Side-chain substitutions in a nanobody designed against a DUF2795 protein

The target was a DUF2795 domain-containing protein from Pseudonocardia, possibly a single domain of it: MGSRFHDSTADAIPGAVRRLTLEFPAMPRPEVVQVVRASRSDLAGVPTGAVPELLERLARERLLMRAE

The starting nanobody, numbered sequentially along its chain like the target, was: QVQLVESGGGLVQAGGSLRLSCAASGSLSSFIIVGWYRQAPGKERELVAAILIPSGSTYYADSVKGRFTISRDNAKNTVYLQMNSLKPEDTAVYYCAAKDRPTGLDYWGQGTQVTVSS

The two are predicted to dock like this:
């Protein structure tokens, strides 16, 4: 039974982590992952087609606040 | 309990414009995101535009990019959808929805009808 932890935006989390890790090179990758996952949770119920863009934007603004 | 009230819908000719308002009963600052959804008869409800409340960053569905603009007025606790260059396929009931940061709950307005005649 494998654990199927895919939502319909499974590609959105890895892509956001990859791009945001590059954008915030001083931020440890585990911290980027944590922010992206928390941001995805905050977008529960948002239609899956909109999630990739909204997820990355929400996570970016949160990382910007942490970088300072 | 937060309430959202939409207004500004109506009948308009193709190529025309309408501005929808979504007035919140409390401060917008309690929201993570406010979105405009629409549902045409026989179709699934779709997200048309959204605004992230802390930063003001916006999202638009491909079908409306360049024609619709979402914005907010924090002093009036209101989110707007400016709809320009309207097409008959924009005909739908438009709903405002918000995700509340303290509770995590989604709040929905009652909807406002937009009808675009050719």
């Amino acid at each position: 039974m494998g654990s199927r932890f895919h939502d319909s935006t499974a590609d959105a989390i890895p892509g956001a982590v990859r791009r945001l890790t590059l954008e915030f090179p001083a931020m440890p990758r585990p911290e980027v992952v944590q922010v992206v996952r928390a941001s995805r949770s905050d977008l529960a119920g948002v239609p899956t087609g909109a999630v990739p863009e909204l997820l990355e934007r929400l996570a970016r603004e949160r990382l910007l606040m942490r970088a300072e | 309990q937060v309430q959202l009230v939409e207004s500004g819908g109506g009948l308009v000719q193709a190529g025309g414009s309408l501005r929808l308002s979504c007035a919140a009963s409390g401060s917008l600052s309690s929201f993570i995101i406010v979105g405009w959804y629409r549902q045409a008869p026989g179709k699934e409800r779709e997200l048309v535009a959204a605004i992230l409340i802390p930063s003001g960053s916006t999202y638009y569905a491909d079908s409306v990019k360049g024609r619709f603009t979402i914005s907010r007025d924090n002093a009036k606790n209101t989110v707007y959808l400016q709809m320009n260059s309207l097409k008959p396929e924009d005909t739908a009931v438009y709903y405002c929805a918000a995700k509340d940061r303290p509770t995590g709950l989604d709040y929905w307005g009652q909807g406002t009808q937009v009808t675009v005649s050719s």

All structures and binding outcomes described here were predicted by computation, and none was measured.

The first mutant carried S57D, in CDR2 of the binder, where Ser57 only grazed the target's Arg57. It was predicted to bind about as well as the starting design, which remained the incumbent, or best design so far. The aspartate lay against the arginine and formed a salt bridge with it. Charged groups give up favorable contacts with water when they pair, which may have cancelled the benefit.

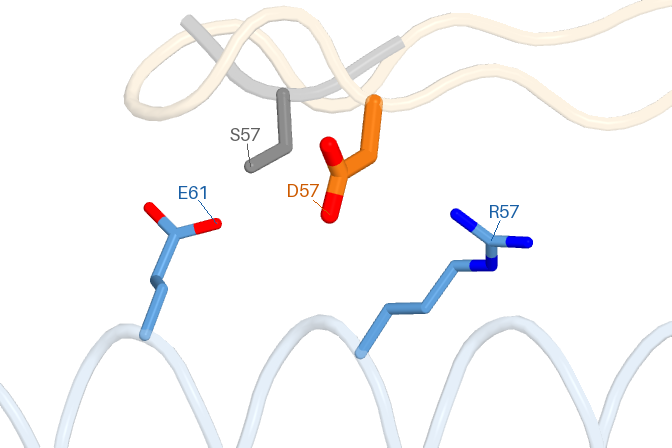
S57D beside the target's Arg57 and Glu61, with the old side chain in gray, the new one in orange and target residues in blue. Only one of the repeated predictions is pictured each time, with dashes for its possible hydrogen bonds; the description keeps to bonds found in a majority of the models.

S55T altered a CDR2 serine that rested on the target's Glu61 and hydrogen-bonded to it. Benchmarked against the incumbent, the mutant ranked about equally for predicted binding and was not kept. Threonine still touched Glu61 but made no hydrogen bond, while the binder's Ile33 and Leu52 lost contact with the target's Leu54 and Arg57, respectively. The serine's hydrogen bond apparently contributed little.

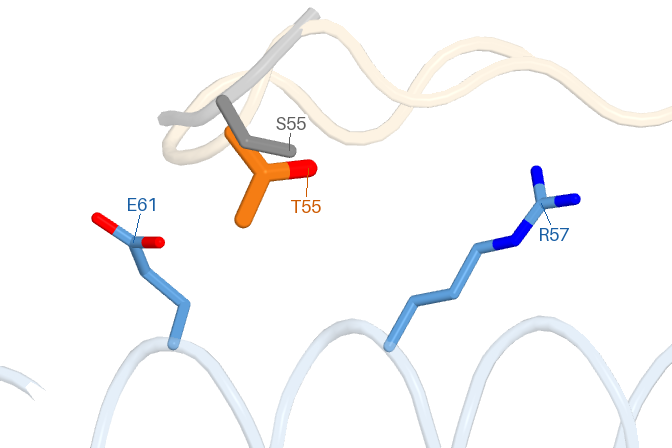
S55T near the target's Arg57 and Glu61, with the old binder laid onto the new pose.

K99S shortened a CDR3 lysine that lay against the target's Asp42 and Leu43 and hydrogen-bonded to the backbone of Ala44, where a helix gives way to a loop. The substitution lowered the predicted affinity and was discarded. The mutant could not be placed on the target with confidence, so its contacts were unknown. Serine plausibly lacked the reach to replace lysine.

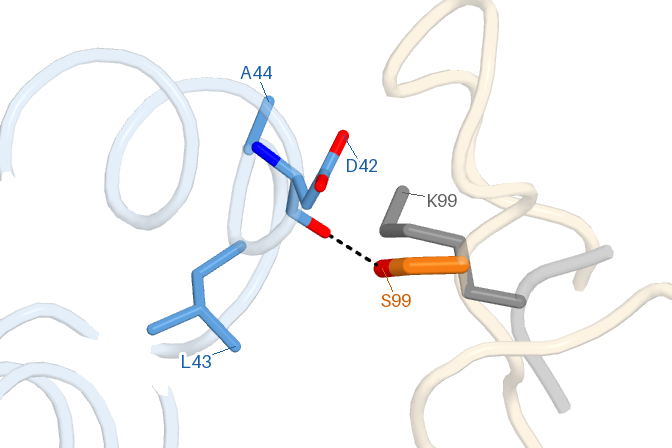
K99S with the target's Asp42, Leu43 and Ala44.

K99A reduced the same lysine, with its contacts from Asp42 to Ala44 of the target, to a methyl group. When compared with the incumbent, its predicted binding was judged worse, and lysine stayed. Again no reliable binding arrangement emerged. Both short replacements had now failed, suggesting that the long, charged side chain helped to locate the binder.

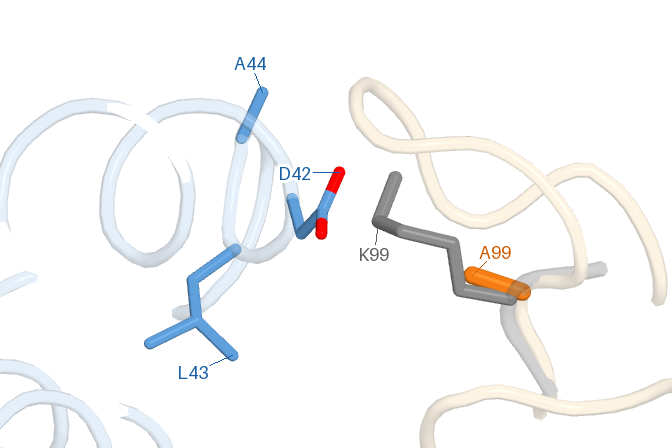
K99A laid onto the earlier design's pose, beside the target's Asp42, Leu43 and Ala44.

S55M put a long, flexible, nonpolar side chain in place of the binder's serine at the target's Glu61. In the model, this mutant looked like a far better binder, and it became the incumbent. Methionine packed against Glu61 and extended along the target helix to Leu64 and Met65. Its backbone hydrogen-bonded to Glu61, as did the backbone of the binder's Gly56 and both the backbone and side chain of Ser57, while Thr58 gave up a backbone bond to the target's Arg57. The gain probably came from covering a hydrophobic patch beyond the reach of serine or threonine, together with a closer fit of the loop around the glutamate.

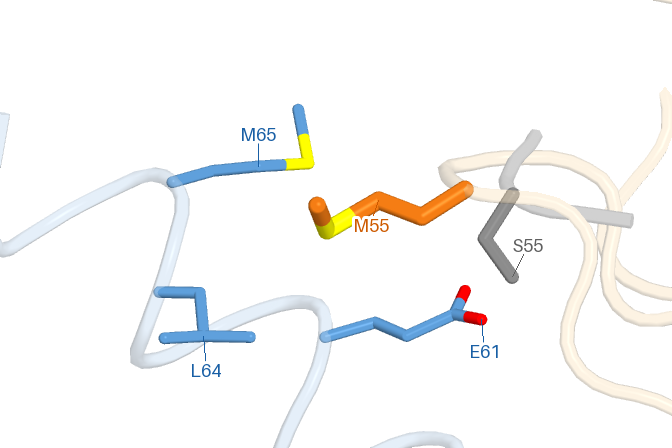
S55M with the target's Glu61, Leu64 and Met65.

K99R kept the positive charge of the binder's Lys99, which touched the target's Asp42 and Leu43 and bonded to the Ala44 backbone. The mutant was expected to bind less avidly than the incumbent and was set aside. Arginine hydrogen-bonded to the backbone of Asp42 but reproduced neither the packing nor the bond to Ala44. Length and charge thus seemed insufficient, perhaps because the broad, flat guanidinium group fitted less well than lysine's compact amino group.

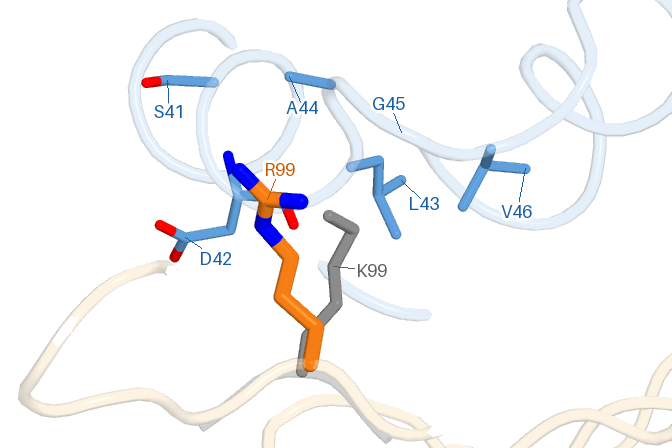
K99R alongside the target's residues Ser41 to Val46.

D106W replaced a CDR3 aspartate that had no consistent contact with the target. The mutant was predicted to bind better and took over as the incumbent, with Met55 retained. Tryptophan lay against the target's loop residues Gly45 and Val46 and hydrogen-bonded to the backbone of Ala44. The binder's Lys99 meanwhile left Leu43 and gained a bond to the backbone of Asp42. An indole offers a broad nonpolar face and an NH donor, a combination that likely suited a loop of small, nonpolar residues with accessible backbone.

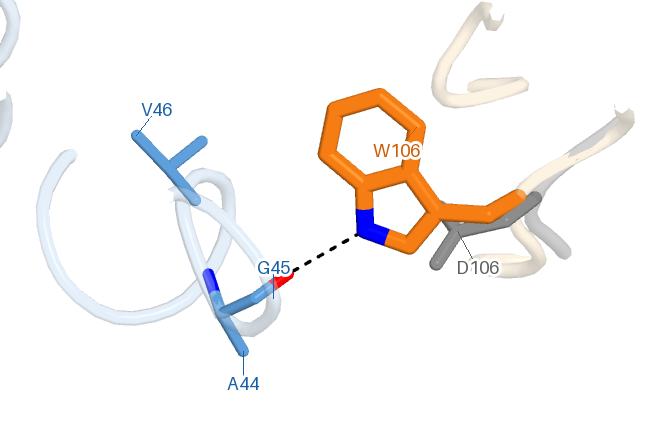
D106W with the target's Ala44, Gly45 and Val46.

I32F enlarged a CDR1 isoleucine that touched both Asp42 and Leu58 of the target. Set against the incumbent, the mutant ranked far lower for predicted binding and was dropped. Phenylalanine kept only the contact with Asp42, and the binder's Gly56 lost its bond to the target's Glu61. The rigid ring probably could not occupy the space that the branched side chain had filled.

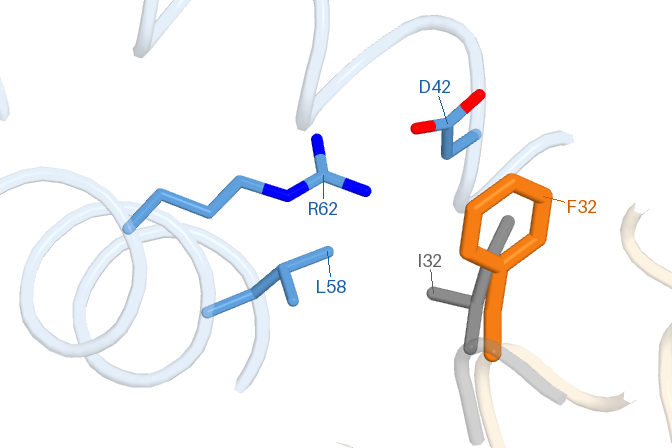
I32F among the target's Asp42, Leu58 and Arg62.

W106Y exchanged one aromatic residue for another where the binder's Trp106 covered the target's Gly45 and Val46 and bonded to Ala44. It sharply lowered the predicted affinity, so tryptophan was kept. Tyrosine touched Gly45 alone and made no hydrogen bond. Its smaller ring and differently placed donor apparently could not stand in for the indole.

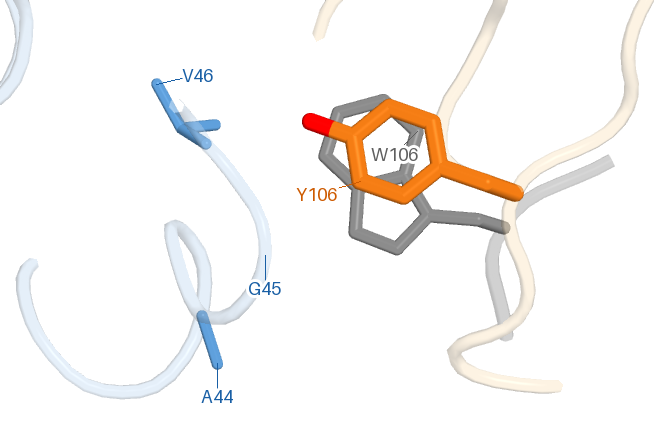
W106Y with the target's Ala44, Gly45 and Val46.

G56P changed the CDR2 glycine whose backbone hydrogen-bonded to the target's Glu61. The mutant's computed binding was judged far worse than the incumbent's, and it was rejected. Proline scarcely reached Glu61, and the binder's Ile32, Leu52 and Met55 came away from the target's Leu58, Glu61 and Leu64, respectively. Proline has no backbone NH to donate and forbids many conformations open to glycine, so the spread of these losses suggested a distorted loop.

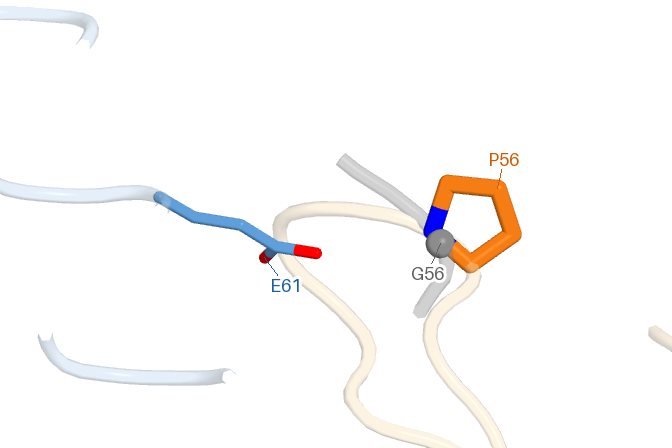
G56P beside the target's Glu61.

W106G removed the binder side chain that contacted the target loop from Ala44 to Val46. By prediction it looked like a worse binder, and the incumbent stood. Glycine made no lasting contact, and the binder's Lys99 lost its bond to the target's Asp42, hinting that tryptophan also helped to position the lysine. The contacts did not explain why glycine cost less than tyrosine had.

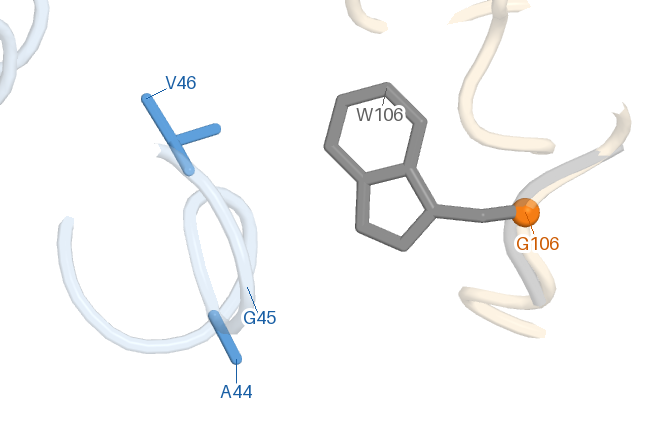
W106G with the target's Ala44, Gly45 and Val46.

T58V swapped a hydroxyl for a methyl group at a CDR2 threonine that by then only brushed the target's Glu53 and Arg57. The mutant was expected to bind about as avidly as the incumbent and was not adopted. Valine stayed equally peripheral, which probably explained the indifference. The binder's Gly56 lost its bond to the target's Glu61 here too, so that bond alone was unlikely to account for the large penalties in other mutants.

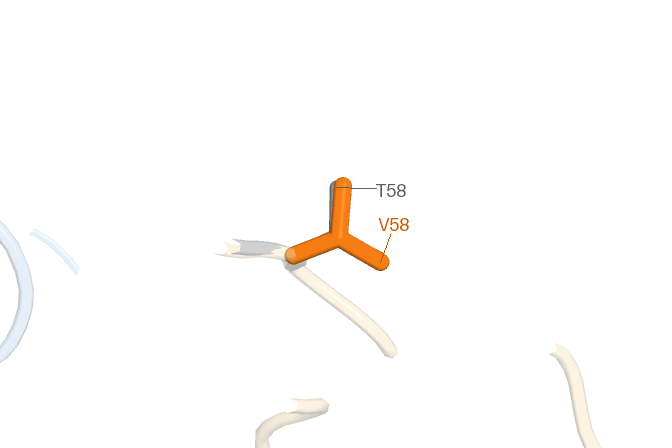
T58V, with no target residue close enough to be drawn.

K99L placed a nonpolar side chain where the binder's lysine now hydrogen-bonded to the backbone of the target's Asp42 and Ala44. The mutant was predicted to bind far worse and was discarded. Leucine packed against Asp42 but could not bond to either residue. The binder's Trp106 also lost its bond to Ala44, and in CDR2 Leu52 and Gly56 lost their links to the target's Leu54 and Glu61. Backbone carbonyls at a helix end commonly favor a positive donor, which hydrophobic packing apparently could not replace.

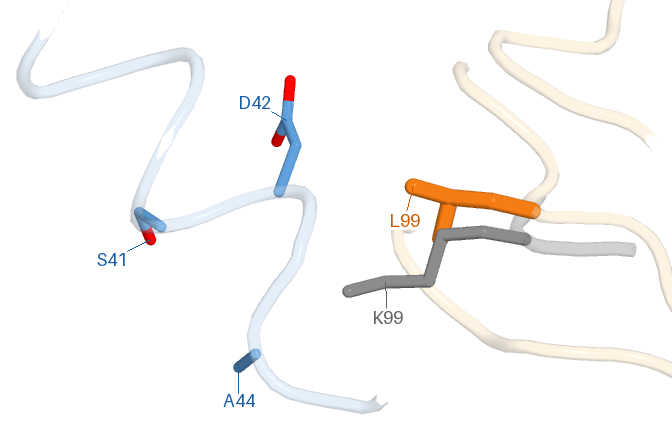
K99L with the target's Ser41, Asp42 and Ala44.

Y59V shrank a CDR2 tyrosine that lay across the target's Ala50, Glu53 and Leu54. Benchmarked against the incumbent, it ranked far lower for predicted binding, and tyrosine stayed. Valine touched Glu53, Leu54 and Arg57 but not Ala50. The binder's framework residue Leu47 moved from the target's Pro47 to Ala50 and Leu54, while Leu52 and Gly56 lost their contacts with the target's Leu54 and Glu61. The binder seemed to have shifted into a poorer fit without the ring to rest on.

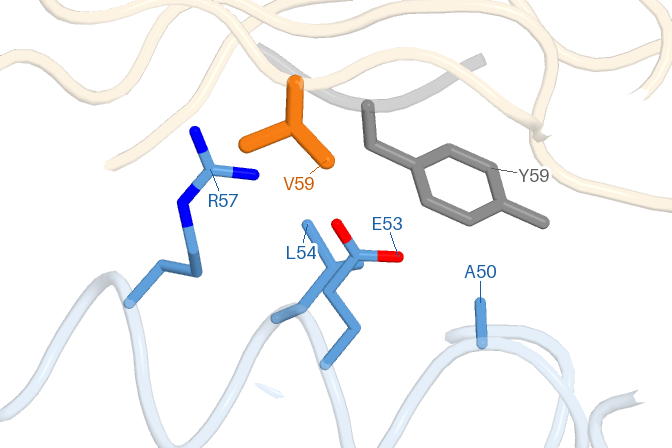
Y59V with the target's Ala50, Glu53, Leu54 and Arg57.

P54L replaced a CDR2 proline that packed against the target's Leu58. The substitution raised the predicted affinity and joined Met55 and Trp106 in a new incumbent. Leucine gave up Leu58 and lay farther along the helix, against Glu61, Arg62 and Met65. Its longer side chain probably extended the nonpolar contact made by the neighboring Met55, covering the target's methionine and the hydrocarbon stems of the charged residues.

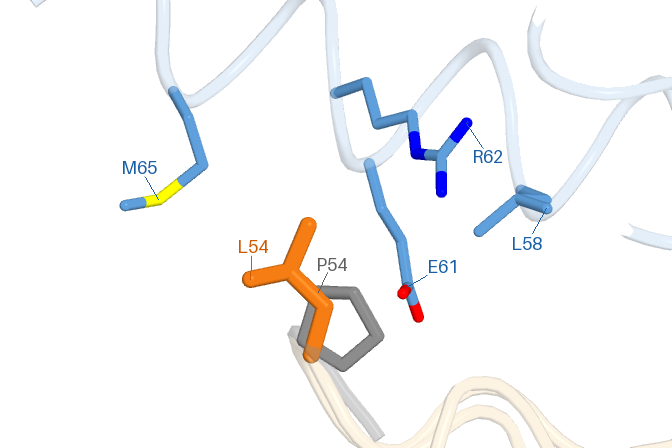
P54L with the target's Leu58, Glu61, Arg62 and Met65.

K99V introduced a short, branched side chain in place of the binder's lysine, which bonded to the target backbone at Asp42 and Ala44. Its modelled binding was judged far worse than the incumbent's, and it was not retained. Valine hardly met Asp42, and the binder's Trp106 and Gly56 lost their bonds to the target's Ala44 and Glu61. As with leucine, removing the amino group appeared to unsettle the interface well beyond this position.

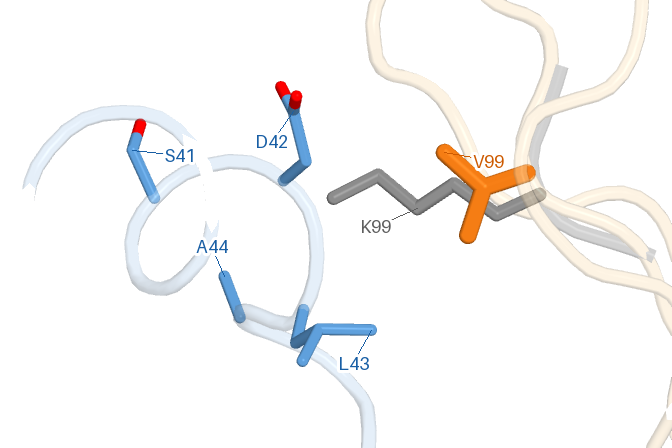
K99V with the target's Ser41, Asp42, Leu43 and Ala44.

I33Y put an aromatic residue in CDR1, where isoleucine packed against the target's Leu54. The mutant looked like a far worse binder in the prediction, leaving the incumbent in place. Tyrosine met the target's Leu43 and Val46 instead of Leu54. It was probably too bulky for the original site, and its new contacts did not make up the loss.

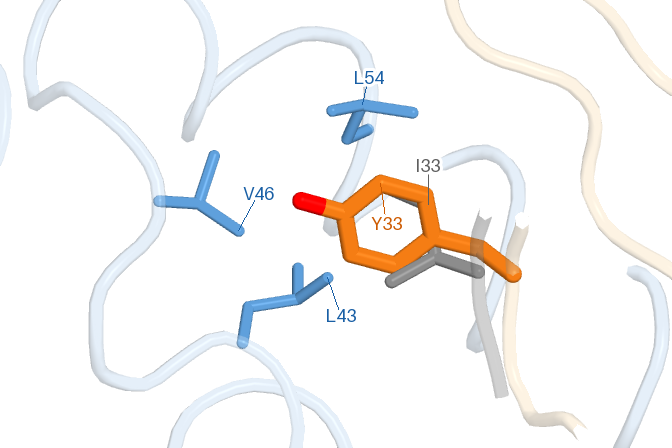
I33Y with the target's Leu43, Val46 and Leu54.

M55S restored the original serine where the binder's methionine covered the target's Glu61, Leu64 and Met65 and made a backbone bond to Glu61. The mutant was expected to bind far less avidly than the incumbent, and methionine was kept. Serine hydrogen-bonded to Glu61 but lost the packing. The binder's Leu54, Gly56 and Ser57 also lost contacts with the target's Arg62, Glu61 and Arg57, respectively. Methionine therefore seemed to support the whole loop, even with the later improvements present.

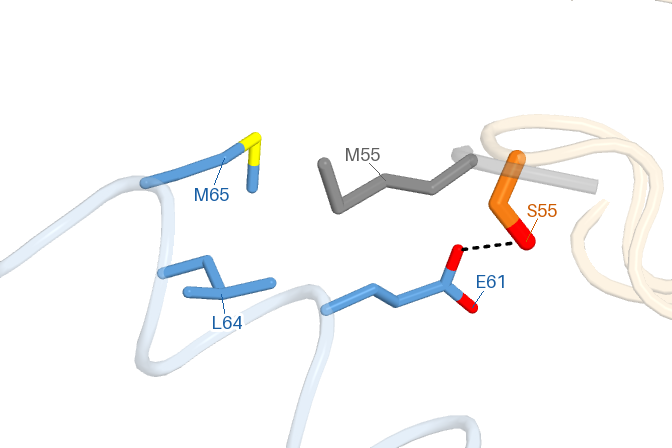
M55S with the target's Glu61, Leu64 and Met65.

The best design overall carried P54L+S55M+D106W. It had a confidently modelled interface and was predicted to bind far better than the starting nanobody.

Its sequence was: QVQLVESGGGLVQAGGSLRLSCAASGSLSSFIIVGWYRQAPGKERELVAAILILMGSTYYADSVKGRFTISRDNAKNTVYLQMNSLKPEDTAVYYCAAKDRPTGLWYWGQGTQVTVSS

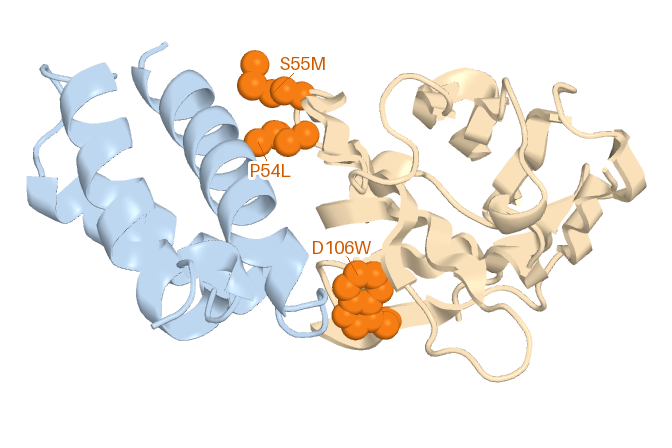
The final complex, with the target in pale blue, the binder in pale orange and the side chains that differ from the start as orange spheres.

The predictions favored a binder that held two regions of this target. Along the helical surface from Ala50 to Met65, they favored nonpolar side chains with enough reach: the binder's Met55 over the target's Leu64 and Met65, leucine at binder position 54 beside it, and Tyr59 across the target's Ala50, Glu53 and Leu54. Glycine at binder position 56 appeared to let CDR2 fit around the target's Glu61. The binder's Ile32 and Ile33 suited the target's Leu58 and Leu54, while Leu52 and the framework's Tyr37 and Leu47 supplied further packing but were never varied.

At the helix end and loop from the target's Asp42 to Val46, the predictions favored hydrogen bonds to the backbone from the binder's Lys99 and Trp106, with the indole also covering the loop. No replacement tried for either residue, even arginine or tyrosine, matched it. They also disfavored aromatic rings at binder positions 32 and 33, proline at 56, and small side chains at 55 and 59. A salt bridge from binder position 57 and a more hydrophobic residue at 58 made little predicted difference.